User: The target is PtsN, the nitrogen-specific PTS IIA component from Thioalkalivibrio.

Target sequence: MRLADLLTLERVQIEPTVSSKKRALETLGELLAGGADESAAGPPTHLVFDALSARERLGSTGLGHGVAIPHGRMAELDAPRVAILRVDQGVDFDALDHEPVDILIALVVPEASTGDHLELLAQLARALSRPDNIAAMRRAVDPPGLQQAATAAFHDA

Starting minibinder sequence: SDEEAYEKMFKKFRDLLEKVIEKAKNGEYDEKGVMIARALYNLLPELQKKLRKEYEEFEKIVQ

Modelled complex:
Amino acid sequence: MRLADLLTLERVQIEPTVSSKKRALETLGELLAGGADESAAGPPTHLVFDALSARERLGSTGLGHGVAIPHGRMAELDAPRVAILRVDQGVDFDALDHEPVDILIALVVPEASTGDHLELLAQLARALSRPDNIAAMRRAVDPPGLQQAATAAFHDA
Amino acid sequence: SDEEAYEKMFKKFRDLLEKVIEKAKNGEYDEKGVMIARALYNLLPELQKKLRKEYEEFEKIVQ
Repeated sequence: MRLADLLTLERVQIEPTVSSKKRALETLGELLAGGADESAAGPPTHLVFDALSARERLGSTGLGHGVAIPHGRMAELDAPRVAILRVDQGVDFDALDHEPVDILIALVVPEASTGDHLELLAQLARALSRPDNIAAMRRAVDPPGLQQAATAAFHDA
Repeated sequence: SDEEAYEKMFKKFRDLLEKVIEKAKNGEYDEKGVMIARALYNLLPELQKKLRKEYEEFEKIVQ
């Protein structure tokens, strides 16, 4: 399963007004919720937020260099989902290097999909270990540009 | 099954640690491998619970 195949434009957002960890996780919950193109089905925002928050309470997903990978497992999903949020002000995320986070890539997976969980997180870690990939995401001027930069980073992984 | 997926996940992570450790023993610092291993360990509490001893040895070797 390839990370690049999971990213859709409606789950990519650039947000100038998010300034807290809680609000960032809520916004990611909104992006990952619902049934996107099918409109009828999908988990409600609060269940996605709860899953991301439950994992975050076990230790920050802020990896350093302004990057975090919030994630969680959910019984309410049939397939993995990815969202990207860029927050222009940076937020305190308790990251490993104590720097603010401005690039958040969130992953939720079905509870039964442990193999996919590790594989997708490994793809994310590889993509985000390259400064050029992060710089390209920071230079994007709109969500289509951010999606394109992220997709290029995921292919490089 | 979940059990098989967990076993596969633990094996892949051990293989990553062993690969990076082997390179360090041969005088090669695999910076990307170290970054990926640290990221995965911190992202996945299951690794922290099951493979803490192996990870701690890895960190002593790669410092």

All structures and binding outcomes here are computed predictions, not measurements.

Would the binder mutation Met9Glu tighten or loosen the grip on the target?

Advisor: Loosen it, by prediction. Met9, in the binder's first helix, rests against target Leu118. Glutamate keeps that contact, but its charged tip probably suits a hydrophobic neighbour less well. The starting design remains the template, the best design so far.

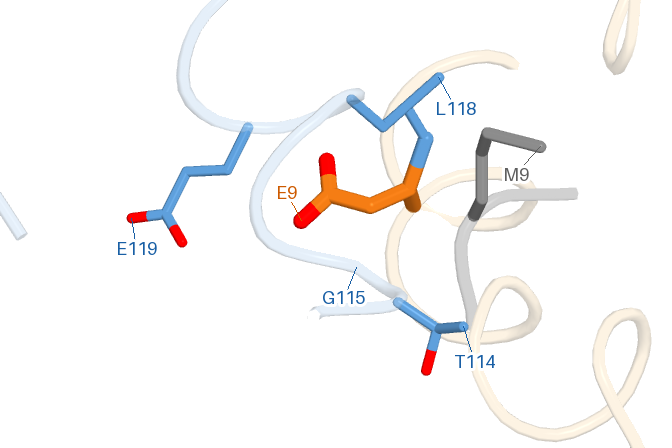
Met9Glu beside target Leu118 and Glu119, with the old side chain gray, the new one orange and target residues blue. Dashes in these pictures mark polar contacts in a single prediction; the text counts only contacts that most of the models share.

User: Up, down or flat: how does Leu43Ser affect binding?

Advisor: Predicted binding goes far down. Leu43, in the binder's second helix, nestles among target Thr61, Leu63, Ile69 and His71, with backbone hydrogen bonds to Arg55 and His71. The serine variant cannot be placed reliably, perhaps because a small polar group leaves this pocket unfilled.

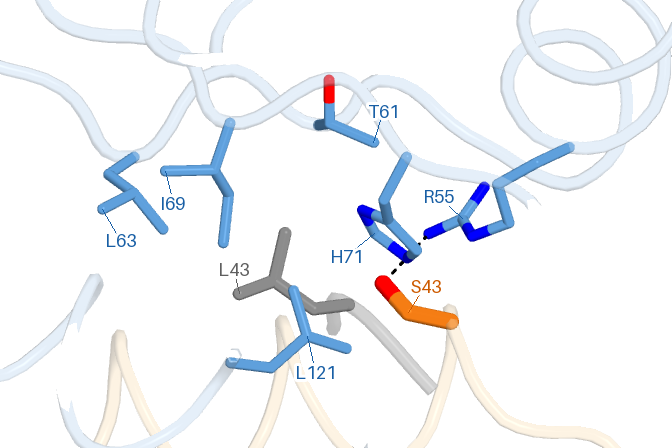
Leu43Ser among target Thr61, Leu63, Ile69 and His71.

User: Does Pro45Tyr weaken or strengthen the association?

Advisor: It greatly weakens the modelled association. Pro45, in the binder's third helix, lies against target Arg55 and Leu58. With tyrosine, no dependable binding arrangement emerges, suggesting that this spot prefers proline's compact, rigid ring.

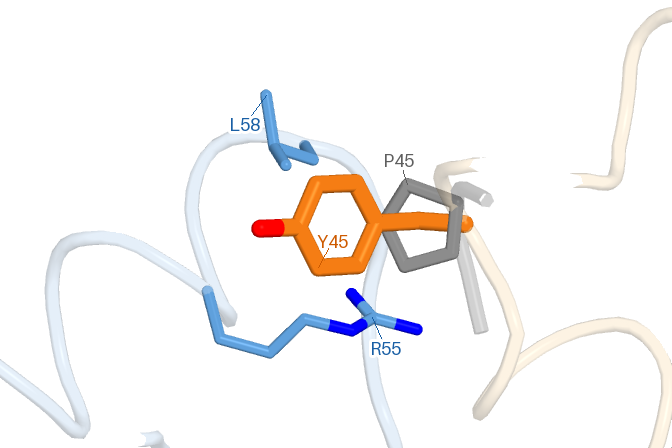
Pro45Tyr beside target Arg55 and Leu58.

User: Would Leu43Tyr tighten or loosen the grip?

Advisor: Loosen it sharply, the predictions say. Leucine's fit against target Ile69 and its neighbours gives way to an uncertain placement of the binder. A bulky ring with a polar tip may be hard to accommodate there.

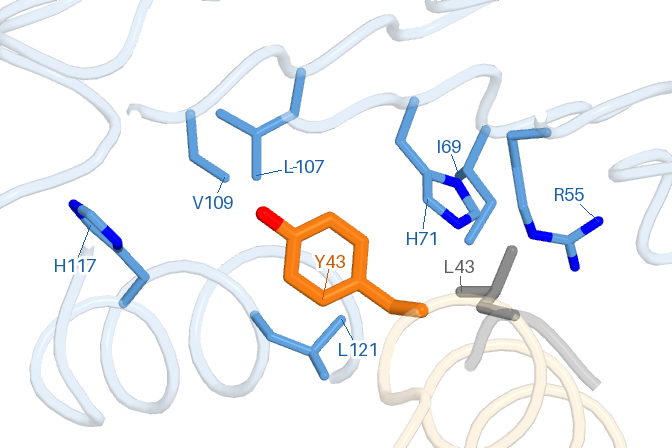
Leu43Tyr with target Arg55, Ile69, His71 and Leu121.

User: Is binding up, down or flat with Leu43Val?

Advisor: Far down, as computed. Valine keeps the backbone hydrogen bond to target Arg55 and touches Ile69, but loses Thr61, Leu63 and His71. Though hydrophobic, it seems too short for the pocket. A new contact between binder Lys32 and target Arg130 does not compensate.

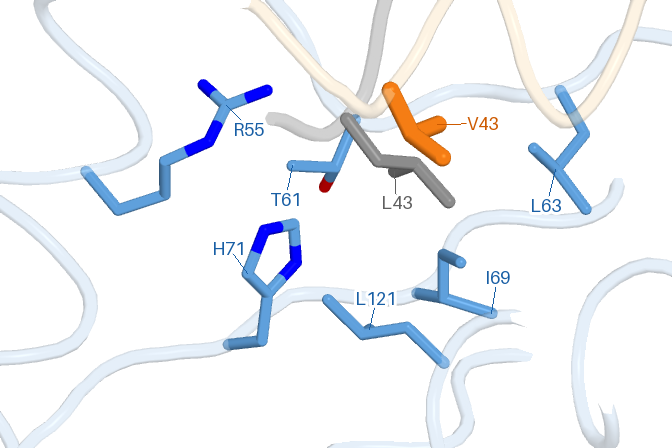
Leu43Val with target Arg55, Thr61, Leu63, Ile69 and His71.

User: Does Leu40Phe weaken or strengthen the association?

Advisor: It strengthens the predicted association, and this variant becomes the template. In the binder's second helix, Leu40 touches target Leu118, Leu121 and Ala122. Phenylalanine keeps only Ala122, while binder Ile36 gains target Ser129. The helix may settle differently, but the contacts do not clearly explain the gain.

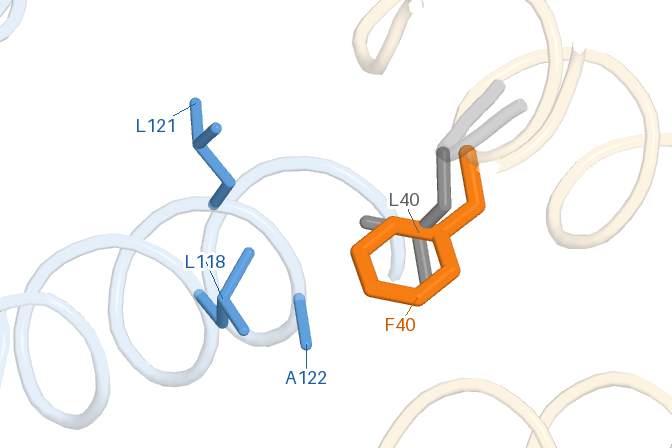
Leu40Phe beside target Leu118, Leu121 and Ala122.

User: Would Asn42Asp together with Leu44Ile tighten or loosen the grip?

Advisor: The pair is expected to loosen it greatly. At binder position 42, in the second helix, aspartate retains the backbone hydrogen bond to target Arg55 but loses Leu96. In the adjoining loop, Leu44 touches target Leu118 and Leu121, whereas isoleucine reaches only Leu118. Either mutation, or both, could be responsible.

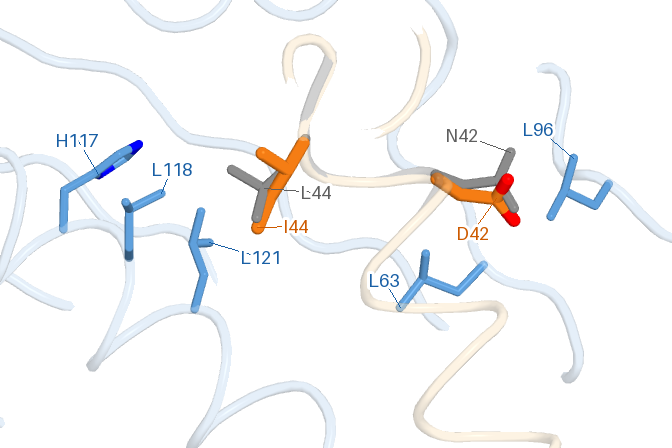
Asn42Asp and Leu44Ile with target Leu96, Leu118 and Leu121.

User: Up, down or flat for Tyr6Met?

Advisor: Down, by prediction. Tyr6, in the binder's first helix, leans on target Thr114 and Leu118 in this template. Methionine keeps only Thr114, so the broad ring probably covers this surface better.

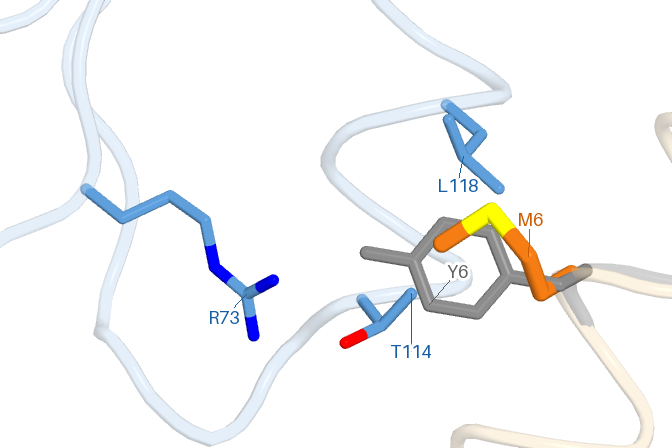
Tyr6Met near target Arg73, Thr114 and Leu118.

User: Does Met35Phe weaken or strengthen the association?

Advisor: It strengthens it in the model. Met35, in the binder's second helix, contacts only target Ser129. Phenylalanine keeps that and adds Leu63, His65 and Leu128, its ring apparently filling a largely hydrophobic patch. Phe35 joins Phe40 in the template.

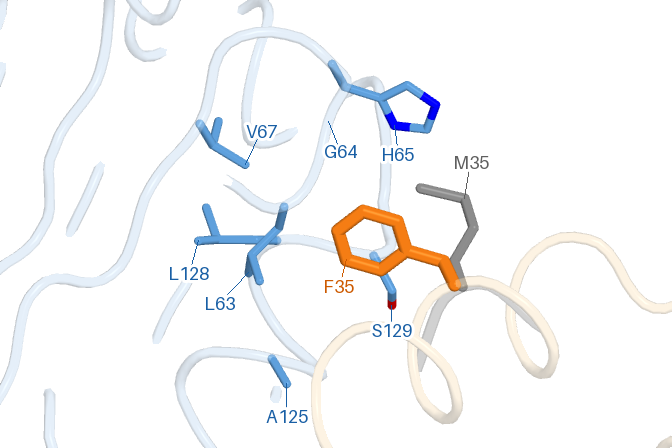
Met35Phe among target Leu63, His65, Leu128 and Ser129.

User: Would Tyr6Pro tighten or loosen the grip?

Advisor: Loosen it severely, as predicted. In this template, binder Tyr6 hydrogen-bonds to target Arg73 besides touching Thr114 and Leu118. Proline makes no lasting contact. Binder Asp2 also loses its hydrogen bond to target Thr114, and binder Leu44 parts from target Leu121, so proline may be distorting the first helix and shifting the binder.

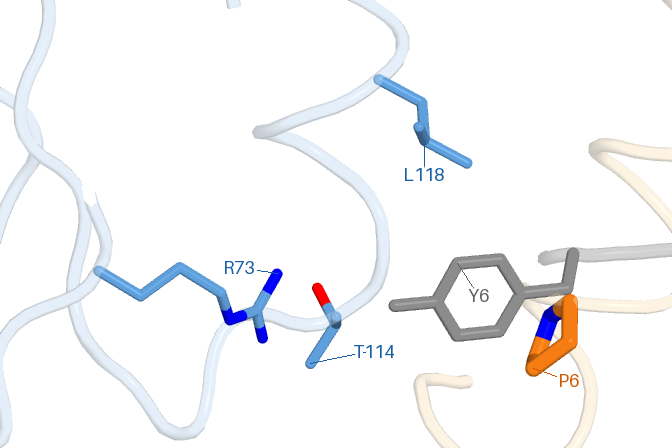
Tyr6Pro near target Arg73, Thr114 and Leu118.

User: Does Tyr6Asn send binding up or down, or leave it flat?

Advisor: Computed binding goes down. Asparagine loses the hydrogen bond to target Arg73 and only grazes Thr114 and Leu118, although binder Leu43 gains packing against target His71. Polarity apparently cannot replace tyrosine's reach and surface.

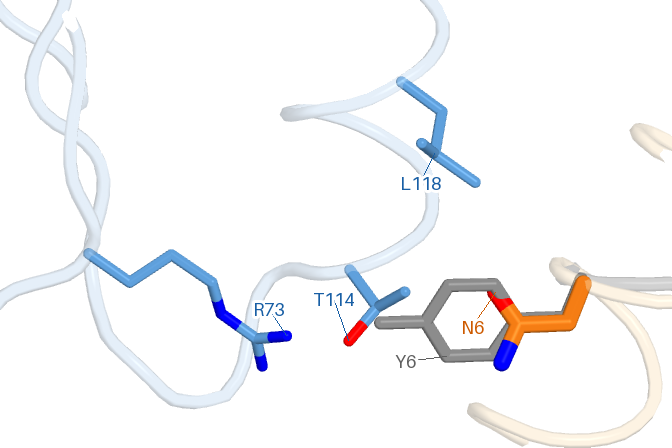
Tyr6Asn near target Arg73, Thr114 and Leu118.

User: Do Arg38Trp and Ala39Ser together weaken or strengthen the association?

Advisor: They greatly weaken the predicted association. Both lie in the binder's second helix. Tryptophan settles against target Leu96, which arginine only brushes, and serine keeps alanine's contact with target Leu63. These contacts do not explain the drop, and this step cannot separate the mutations.

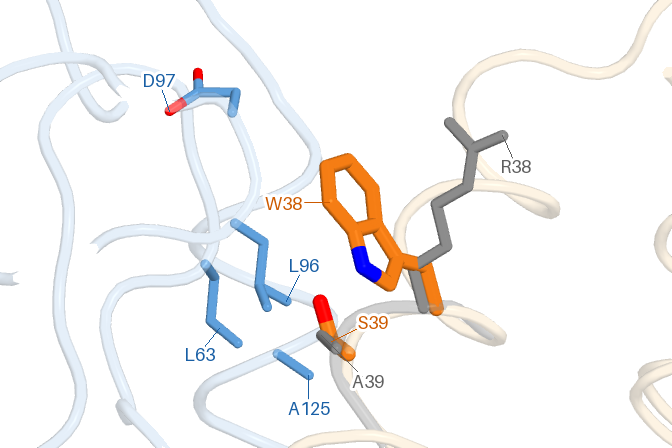
Arg38Trp and Ala39Ser beside target Leu63 and Leu96.

User: Would Leu43Trp tighten or loosen the grip?

Advisor: The modelled grip is far looser. Tryptophan touches target Ile69, His71 and Leu121 and keeps the backbone hydrogen bond to Arg55, but loses the one to His71, along with packing against Thr61 and Leu63. Binder Ile36 gains target Ala125, yet tryptophan seems too large to sit as leucine does.

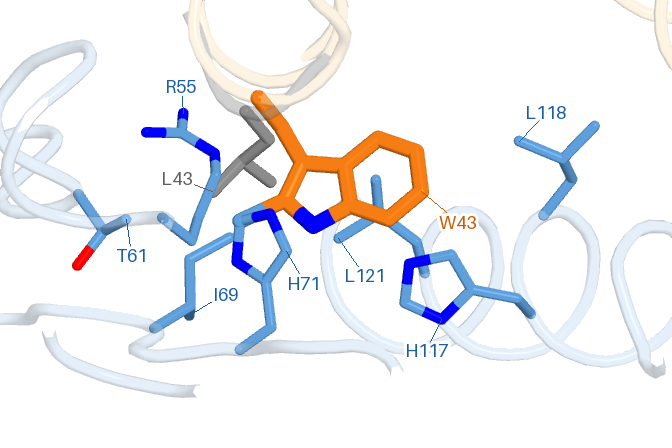
Leu43Trp with target Arg55, Thr61, Ile69, His71 and Leu121.

User: Up, down or flat: what does Pro45Ser do to binding?

Advisor: Down, the predictions indicate. Serine gives up proline's contacts with target Arg55 and Leu58. That loss probably outweighs the new packing of binder Phe40 against target Ala125 and binder Leu43 against target His71.

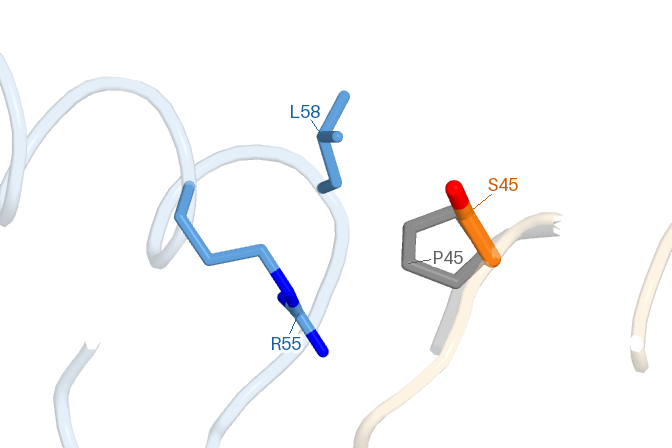
Pro45Ser beside target Arg55 and Leu58.

User: Do Leu17Val and Phe40Leu together weaken or strengthen the association?

Advisor: They strengthen the computed association, and both enter the template. Binder position 17, in the first helix, has no persistent target contact before or after. The restored Leu40 keeps target Ala122 and trades Leu121 for Ala125, which binder Ile36 now also touches. Binder Lys12 comes near target Arg126, a potentially repulsive pairing. Since phenylalanine outperforms leucine in the earlier step, the preference at position 40 may depend on its surroundings, and neither mutation can take sole credit.

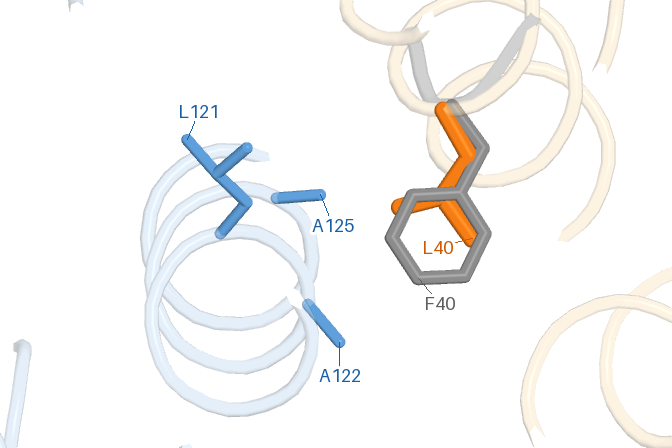
Phe40Leu beside target Leu121, Ala122 and Ala125.

User: Would Ala5His tighten or loosen the grip?

Advisor: Likely neither, by prediction, so the template keeps Ala5. In the binder's first helix, histidine retains alanine's contact with target Thr114 and adds Gly115, while binder Lys12 moves away from target Arg126. These changes bring no clear benefit.

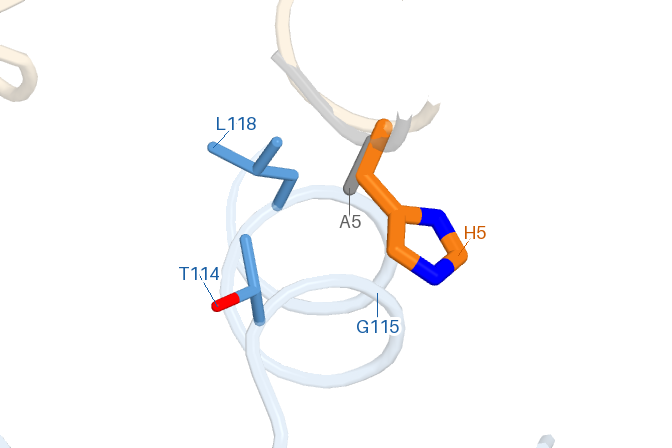
Ala5His beside target Thr114 and Gly115.

User: Which design is best overall?

Advisor: The template carrying Leu17Val and Met35Phe, with leucine back at position 40. It is predicted to bind far better than the starting design, with a confidently modelled interface.

Its sequence: SDEEAYEKMFKKFRDLVEKVIEKAKNGEYDEKGVFIARALYNLLPELQKKLRKEYEEFEKIVQ

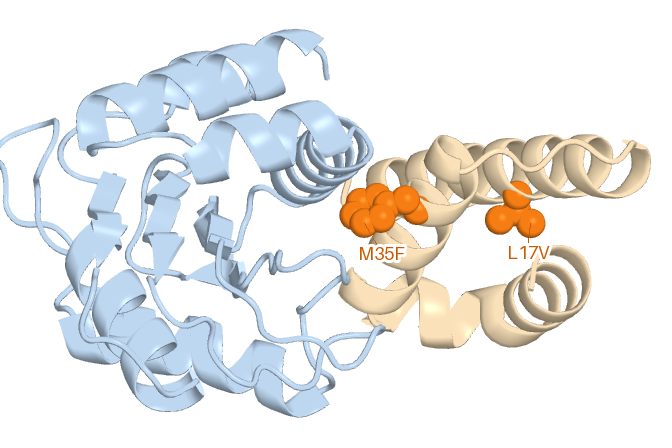
The whole final complex, with the target pale blue, the binder pale orange and the Leu17Val and Met35Phe side chains as orange spheres.

User: What does this target want from a binder?

Advisor: The predictions favor closely fitted hydrophobic side chains along the binder's second helix. Position 43 needs leucine's shape against target Thr61, Leu63 and Ile69, with backbone hydrogen bonds to Arg55 and His71. Position 35 benefits from phenylalanine reaching target Leu63, His65, Leu128 and Ser129. Between them, binder Ile36, Ala39 and leucine or phenylalanine at 40 continue the packing.

Around that core, the predictions favor binder Pro45 against target Arg55 and Leu58, binder Tyr6 reaching target Arg73, Thr114 and Leu118, and nonpolar binder Met9 and Leu44 against target Leu118. Binder Val17 is supported only alongside Leu40, and position 5 tolerates histidine.

On the binder, they argue against smaller or aromatic residues at 43, serine or tyrosine at 45, glutamate at 9, and giving up the ring at 6, especially for proline. Asn42Asp with Leu44Ile, and Arg38Trp with Ala39Ser, are disfavored as pairs.